Researcher: The target is a HutD family protein from Acidaminococcus: MDILKRSRSQAVTTRWSGGTTTEFYIDPPGSAYARRDFLIRISSATVDLEASDFTLLPDYNRIILPLRGGFTLTFPEDGNRQVTLGPLEQASFDGAWHTHSVGKAVDFNVMVRKGHTGTCEKVTGSRLLQPASRRFVYVPFLTDAQLKGAVLDGKPLEQDTLYVLPPEGSCGLTLPEGTPVLYIVVE

The starting design is a 63-residue minibinder: MTLIDYFYRAFEAFEKDEEEGMKLLEDLVRDGEITQRQAQEMLEIFDKDFGLSDEALDFFTPQ

A model of the two together, with the target as the first chain:
């Protein structure tokens, strides 16, 4: 069973005006964020501005959550609804919306092309992960104590790292009590 | 200085060199002279005149 590992240091990191963006995963091979021709993109941006407007991505649905810090999102196209998010609290929204963000954070983004479904679940207990077209485990910022005994199919988990699971077969996730990871499935 | 003054300064910088223009816009946003949205609007206009890189066009939004 081939589980691929993408730590932050192994991923491509670029600058934007408010910090950096690290792209943990983009699919299919040869696609690019700038071309808007990808199916799935999983990324993390540092946001060192008090306020930001999100890129319009009309062909995508988005899931966002802070890994560190927090922000309040406003969705004008959804009746100016506001949500305030702390670490590992998520919101889903249409990439075509003129979403506004207030707050400094390190965020985590899952972008999925419309016509497909994407989920991101905070998992805190050991679990047998079932087959899915595309599935991932992301380990957030955690201490060594929180990670002690955390494994995926016998492989020790590392913080701030994305694991790309094969579509077939079950994968065993073992977590210490109360240790959170993100489980992402795209269909 | 007015927004139109900043626009002309930025236009002249991009006419010389995309890197110089981007540095100017980044400085103006950091210093609070123009907003992130205003910088993005300028880039969209300049792209029509100069054909900016994909990197430049995405620079002012988190990715």
């Amino acid at each position: 069973m081939d589980i691929l590992k993408r730590s932050r240091s192994q991923a491509v990191t670029t600058r934007w005006s408010g910090g950096t963006t690290t792209e943990f995963y983009i699919d299919p091979p040869g696609s690019a964020y700038a071309r808007r021709d990808f199916l799935i993109r999983i990324s993390s941006a540092t946001v060192d501005l008090e306020a930001s407007d999100f890129t319009l991505l009309p062909d995508y649905n988005r899931i966002i959550l802070p890994l560190r810090g927090g922000f309040t999102l406003t969705f004008p196209e959804d009746g100016n609804r506001q949500v305030t998010l702390g670490p590992l609290e998520q919101a889903s929204f249409d990439g075509a919306w003129h979403t506004h963000s207030v707050g400094k954070a390190v965020d985590f983004n899952v972008m999925v092309r419309k016509g497909h479904t994407g989920t991101c679940e905070k998992v805190t207990g050991s679990r047998l992960l079932q087959p899915a077209s595309r599935r991932f485990v992301y380990v957030p910022f955690l201490t060594d104590a929180q990670l002690k005994g955390a494994v995926l199919d016998g492989k020790p988990l590392e913080q701030d790292t994305l694991y790309v699971l094969p579509p077939e077969g079950s994968c065993g996730l073992t977590l210490p009590e109360g240790t959170p990871v993100l489980y992402i499935v795209v269909e | 200085m007015t927004l139109i003054d900043y626009f002309y300064r930025a236009f002249e910088a991009f006419e010389k060199d995309e890197e110089e223009g981007m540095k100017l816009l980044e400085d103006l946003v950091r210093d609070g002279e123009i907003t992130q949205r205003q910088a993005q609007e300028m880039l969209e206009i300049f792209d029509k005149d100069f054909g900016l890189s994909d990197e430049a066009l995405d620079f002012f939004t988190p990715q």

How does it sit?

Modeller: Every structure and binding effect here is a computed estimate, presumably reasonable but not measured. The binder's fourth helix and tail lie against the target, with F59 and P62 both meeting target W16. Binder E26, R37 and D58 form salt bridges with target R15, D53 and R36, respectively.

Researcher: What does F59Y/F60L do? F59 lies against target R15, W16 and S17, and F60 touches S17.

Modeller: It is predicted to weaken binding. No reliable pose emerges, so contacts cannot explain why.

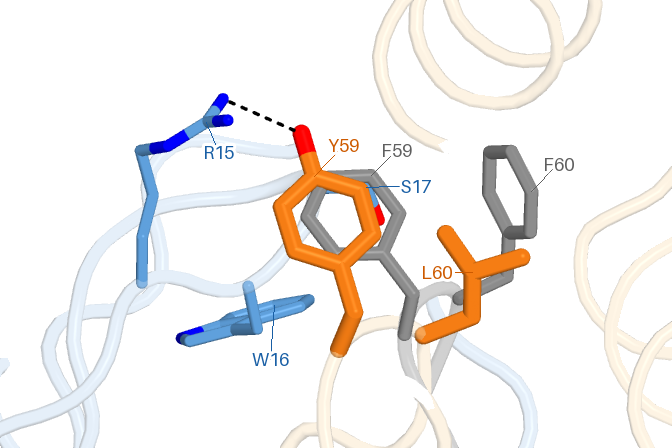
F59Y/F60L near target R15, W16 and S17, with old side chains gray, new ones orange and target residues blue. The close-ups each come from a single predicted structure, whose polar contacts are dashed; the discussion ignores those that don't recur across predictions.

Researcher: And P62V? The proline rests on target W16 and F54.

Modeller: Predicted affinity is about the same. Valine keeps both contacts, adds target S52 and D53, and makes a backbone hydrogen bond to T55. Extra contacts evidently need not help, and the starting design remains the baseline.

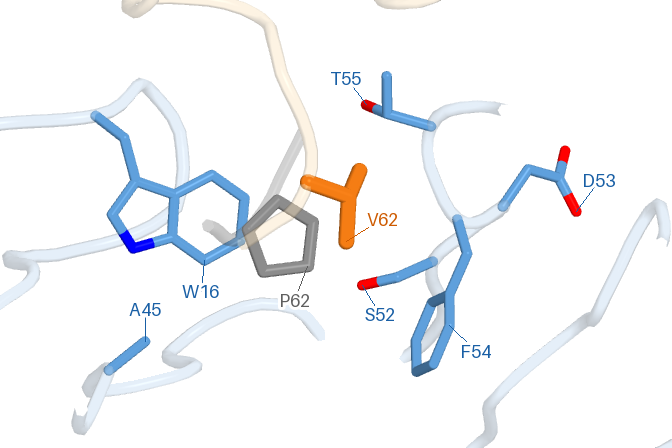
P62V beside target W16, S52, D53, F54 and T55.

Researcher: E26Q/R37I replaces the partners of target R15 and D53.

Modeller: That design is predicted to bind worse, and its placement is uncertain. Neutral side chains cannot form the salt bridges, a plausible cause, though either mutation could be responsible.

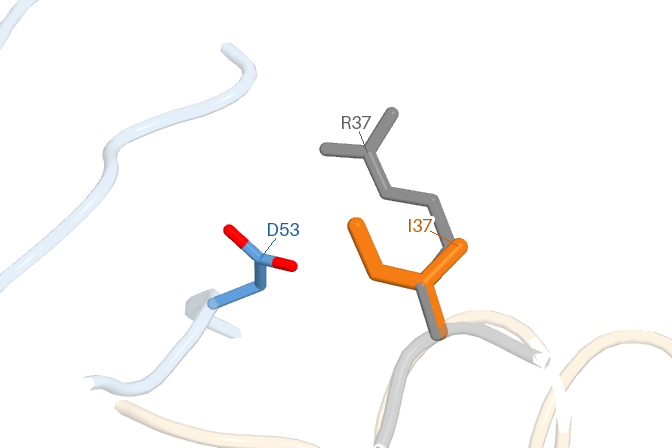
R37I overlaid on the baseline pose, beside target D53.

Researcher: What about F60L/Q63I? F60 touches target S17, while Q63 meets target T21, Y33 and R41.

Modeller: The pair is predicted to destabilize the complex, with no dependable pose to interpret. Both designs containing F60L fare worse, but neither isolates it.

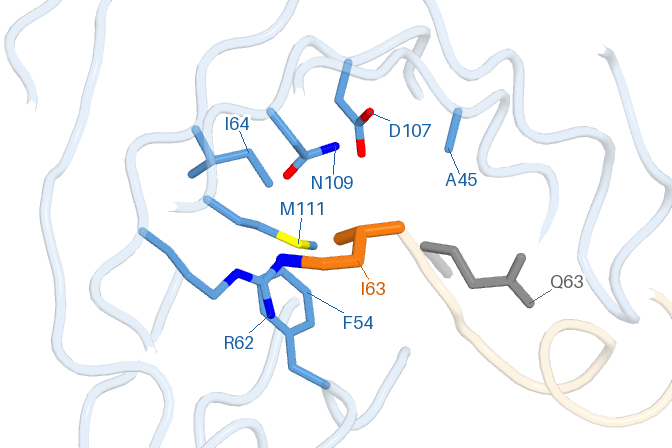
Q63I with target A45, F54, R62 and N109.

Researcher: In Y8F/E12R/Q38T/P62L, only P62 starts with steady contacts, to target W16 and F54.

Modeller: Predicted affinity is much higher, and this becomes the baseline. L62 fits against target W16, V47, S52 and F54, while its backbone hydrogen-bonds to those of D53 and T55. Leucine probably fills this largely hydrophobic patch better, and it has the backbone NH that proline lacks. The other mutations make no lasting target contact, but may still contribute.

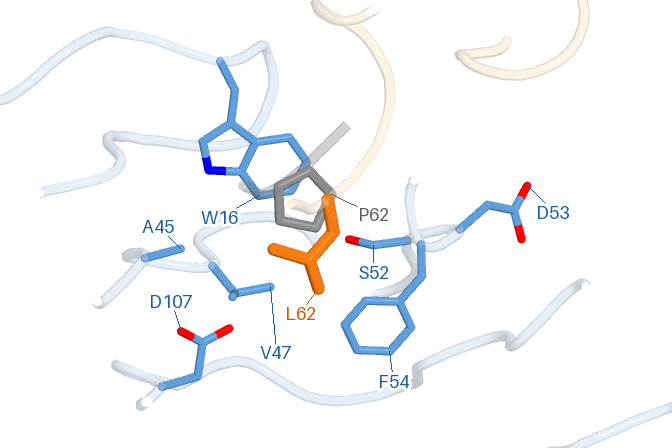
P62L among target W16, V47, S52, D53 and F54.

Researcher: How does D58A/T61E fare? D58 pairs with target R36, and T61 hydrogen-bonds to target T55.

Modeller: It is predicted to bind worse. A58 touches target Y33, and E61 bonds to Y33 and takes over the R36 bridge, giving up the T55 hydrogen bond. Binder L62 loses target V47 and its backbone bond to D53, suggesting that the new pairing pulls the tail out of position.

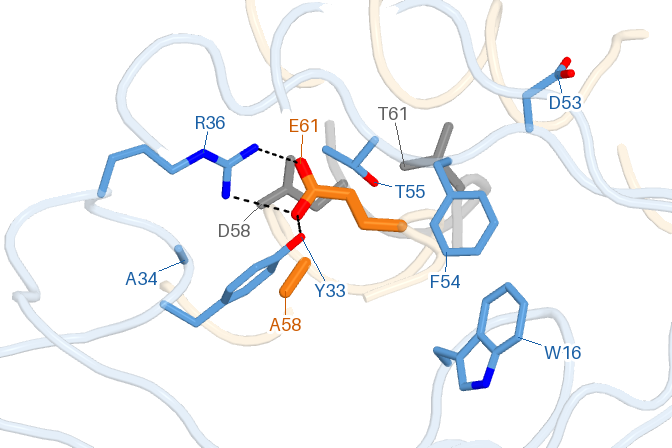
D58A/T61E with target Y33, R36 and T55.

Researcher: And E55L/F59M/F60I/L62F? E55 grazes target A34, F59 and F60 meet the stretch around target S17, and L62 occupies the hydrophobic patch.

Modeller: Predicted affinity is far lower, and the binder has no clear placement. Phenylalanine may crowd the patch, or the aromatic rings at 59 and 60 may be missed.

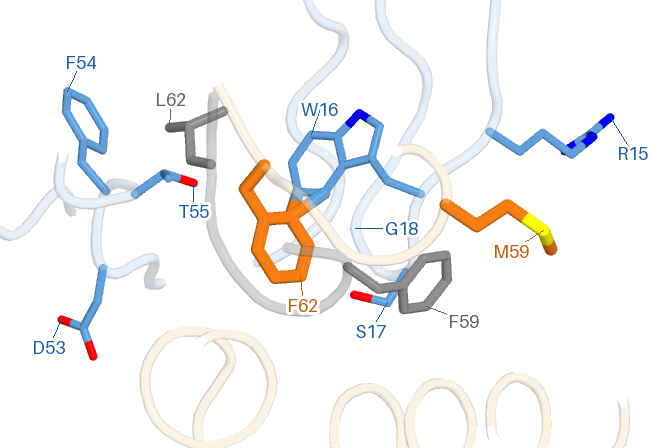
F59M/L62F near target R15, W16, S17 and F54.

Researcher: What of Q63P alone? Q63 touches target T21 and Y33, hydrogen-bonds to R41, and makes backbone bonds to target R62 and N109.

Modeller: This is predicted to strengthen binding and joins the baseline. Proline gives up target R41 and N109, keeps the rest and adds W16. Its compact ring probably suits that aromatic surface while stiffening the tail.

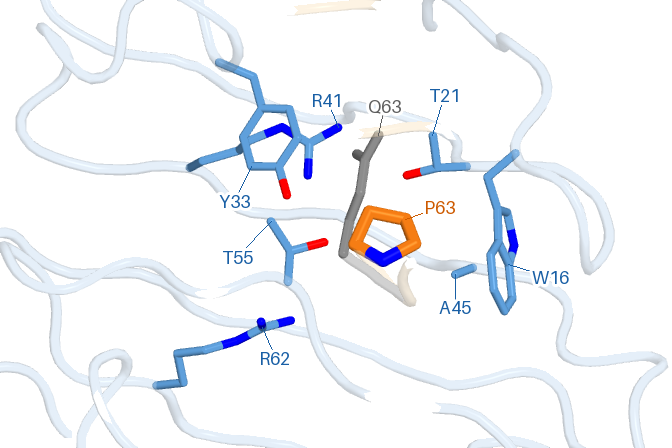
Q63P with target W16, T21, Y33, R41 and R62.

Researcher: Consider E18R/D54Y/T61D/L62A. E18 has no steady partner, D54 touches target A34, T61 bonds to target T55, and L62 sits in the patch.

Modeller: The design is predicted to bind far worse. Y54 still touches A34 and R18 gains no partner, but D61 loses the hydrogen bond. A62 loses target V47, S52 and the backbone pairing with D53, so alanine is probably too small, though it does not act alone here.

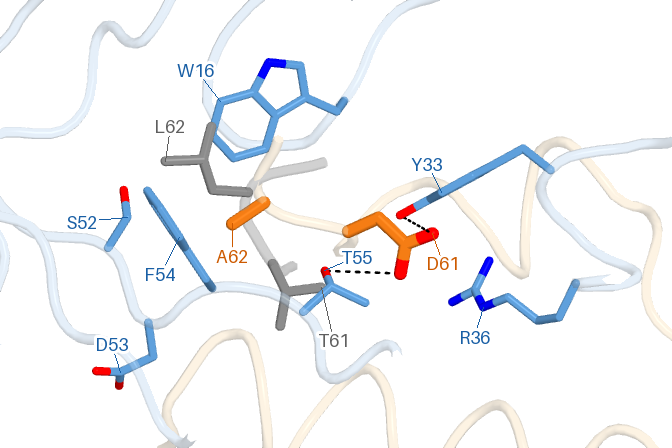
T61D/L62A beside target W16, S52, F54 and T55.

Researcher: And Q36D/E55D/F59L/P63V? On the target, Q36 contacts S17 and L49, E55 brushes A34, F59 covers R15 through S17, and P63 meets W16, T21 and Y33.

Modeller: Together they are predicted to destabilize the complex greatly. Without a trustworthy pose, the loss cannot be traced to a particular contact.

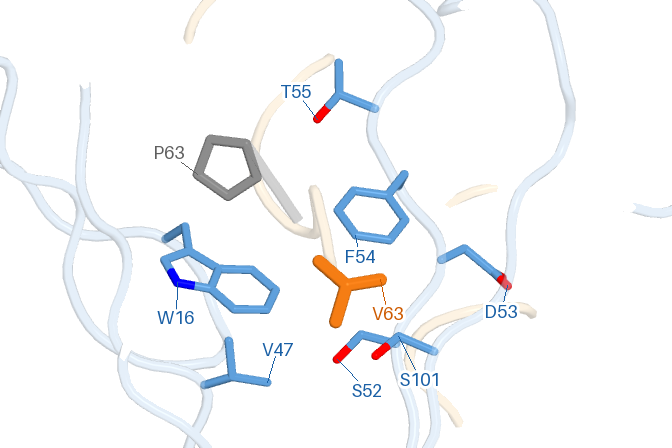
P63V superimposed on the baseline pose, with target W16, V47, F54 and T55.

Researcher: D58A/F59Y/T61D/L62M changes the residues facing target R36, S17, T55 and the hydrophobic patch, respectively.

Modeller: Predicted affinity is lower. Y59 and M62 retain their packing partners, A58 touches target Y33, and D61 bridges to target R36. New bonds to target R35 appear, but target D53 loses both its backbone pairing and its bridge to binder R37. An acid at 61 may again be displacing the tail.

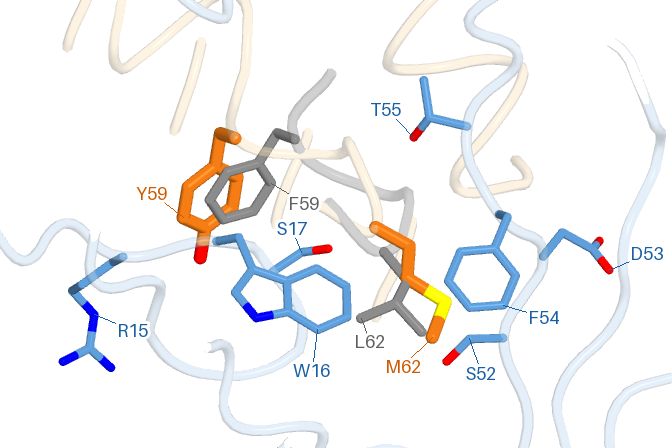
F59Y/L62M with target R15, W16, S17, D53 and F54.

Researcher: What happens with R37Y/D54W/T61Y/P63W? The old residues meet target D53, A34, T55 and the surface around W16, respectively.

Modeller: They are predicted to weaken binding sharply. W54 keeps target A34, Y61 touches target D53 and T55, and W63 spreads to target T14 and R41. However, Y37 only skims target D53 and H100, and binder Q36 loses its bond to target S17. Added bulk apparently cannot replace the lost polar interactions.

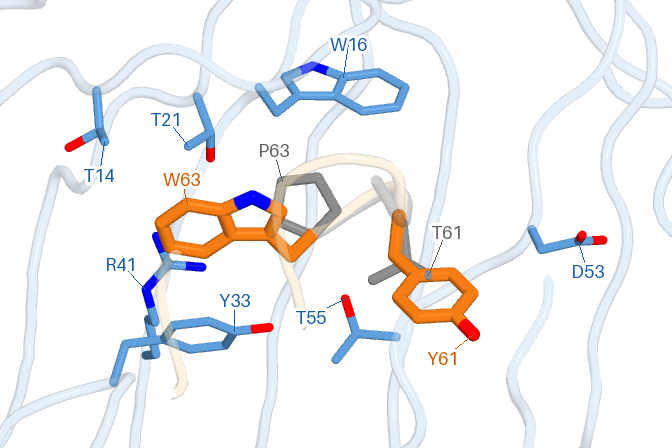
T61Y/P63W among target T14, W16, T21, R41 and T55.

Researcher: And D54M/T61Q? D54 touches target A34, and T61 hydrogen-bonds to target T55.

Modeller: This pair is predicted to stabilize the complex and is carried forward. M54 lies against target A34 and R36, Q61 touches T55 without the hydrogen bond, and binder P63 gains target A45. Methionine may suit the nonpolar stem of the arginine, but neither mutation can take sole credit.

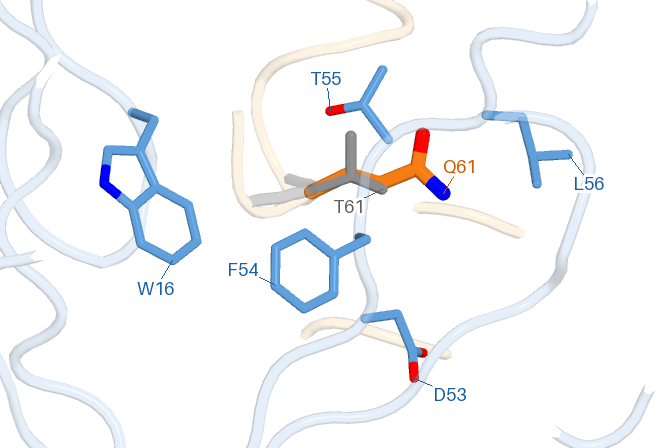
T61Q beside target D53, F54, T55 and L56.

Researcher: How about R37E/L62V? R37 bridges to target D53, and L62 contacts target W16, V47, S52 and F54.

Modeller: It is predicted to bind worse. E37 has no steady contact, perhaps because D53 repels it. V62 preserves the backbone bonds but no longer reaches V47 or S52, so its shorter side chain may also cost something.

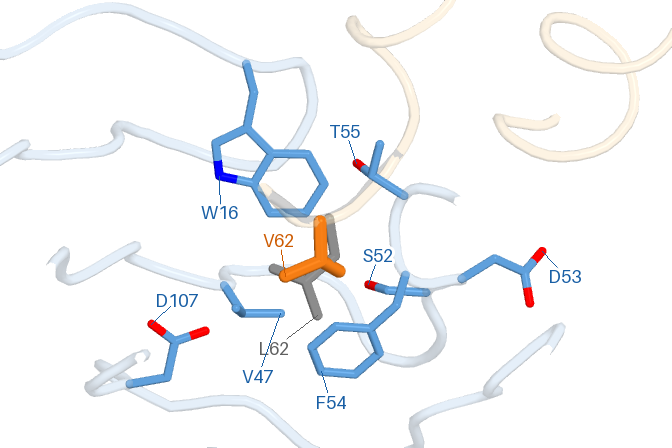
L62V with target W16, V47, S52 and F54.

Researcher: What does Q61A do? The glutamine rests on target T55.

Modeller: Predicted affinity is lower. Alanine still touches T55, but binder M54 loses target R36. Glutamine may help position the neighbouring helix, though the contacts do not show how.

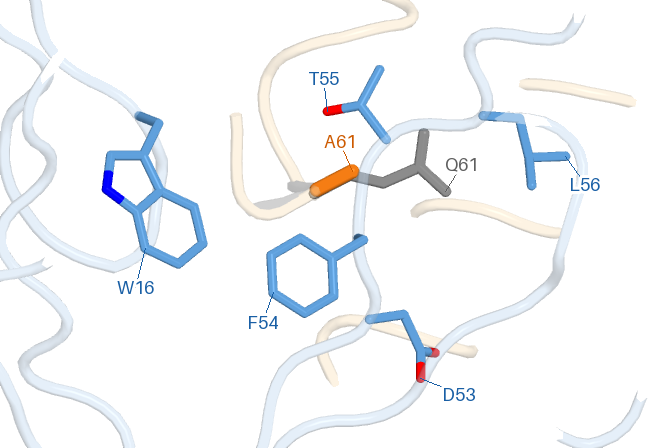
Q61A near target F54, T55 and L56.

Researcher: And D58A/F59M? D58 pairs with target R36, while F59 lies along target R15, W16 and S17.

Modeller: The design is predicted to bind much worse, with no credible pose. Removing a salt bridge and an aromatic ring together plausibly loosens the fourth helix from the target.

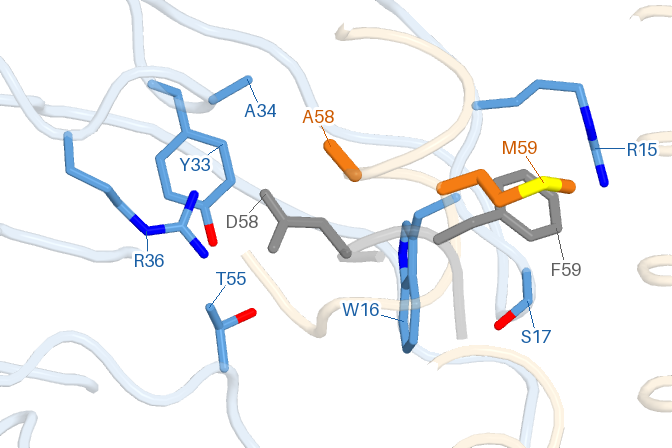
D58A/F59M with target R15, W16, S17 and R36.

Researcher: Which design is best overall?

Modeller: The one carrying Y8F/E12R/Q38T/D54M/T61Q/P62L/Q63P. It is predicted to bind far better than the start, with a confidently modelled interface: MTLIDYFFRAFRAFEKDEEEGMKLLEDLVRDGEITQRTAQEMLEIFDKDFGLSMEALDFFQLP

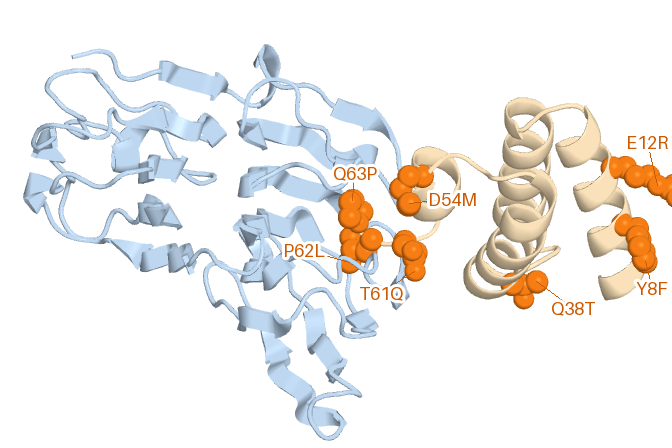
The final complex, with the target pale blue, the binder pale orange and side chains that differ from the start as orange spheres.

Researcher: What does this target want from a binder?

Modeller: The predictions favor a tail fitted around target W16: phenylalanine at binder 59 and 60, compact proline at 63, and leucine at 62, reaching target V47 while its backbone pairs with target D53 and T55. They also favor neutral glutamine at 61, methionine at 54, and keeping binder E26, R37 and D58 opposite complementary charges.

They disfavor alanine or acids at 61, shortening L62, replacing the phenylalanines, removing those salt bridges and loading the interface with bulky aromatics. Only the preferences for proline over glutamine at 63 and glutamine over alanine at 61 rest on single mutations; the others are inferred from combinations.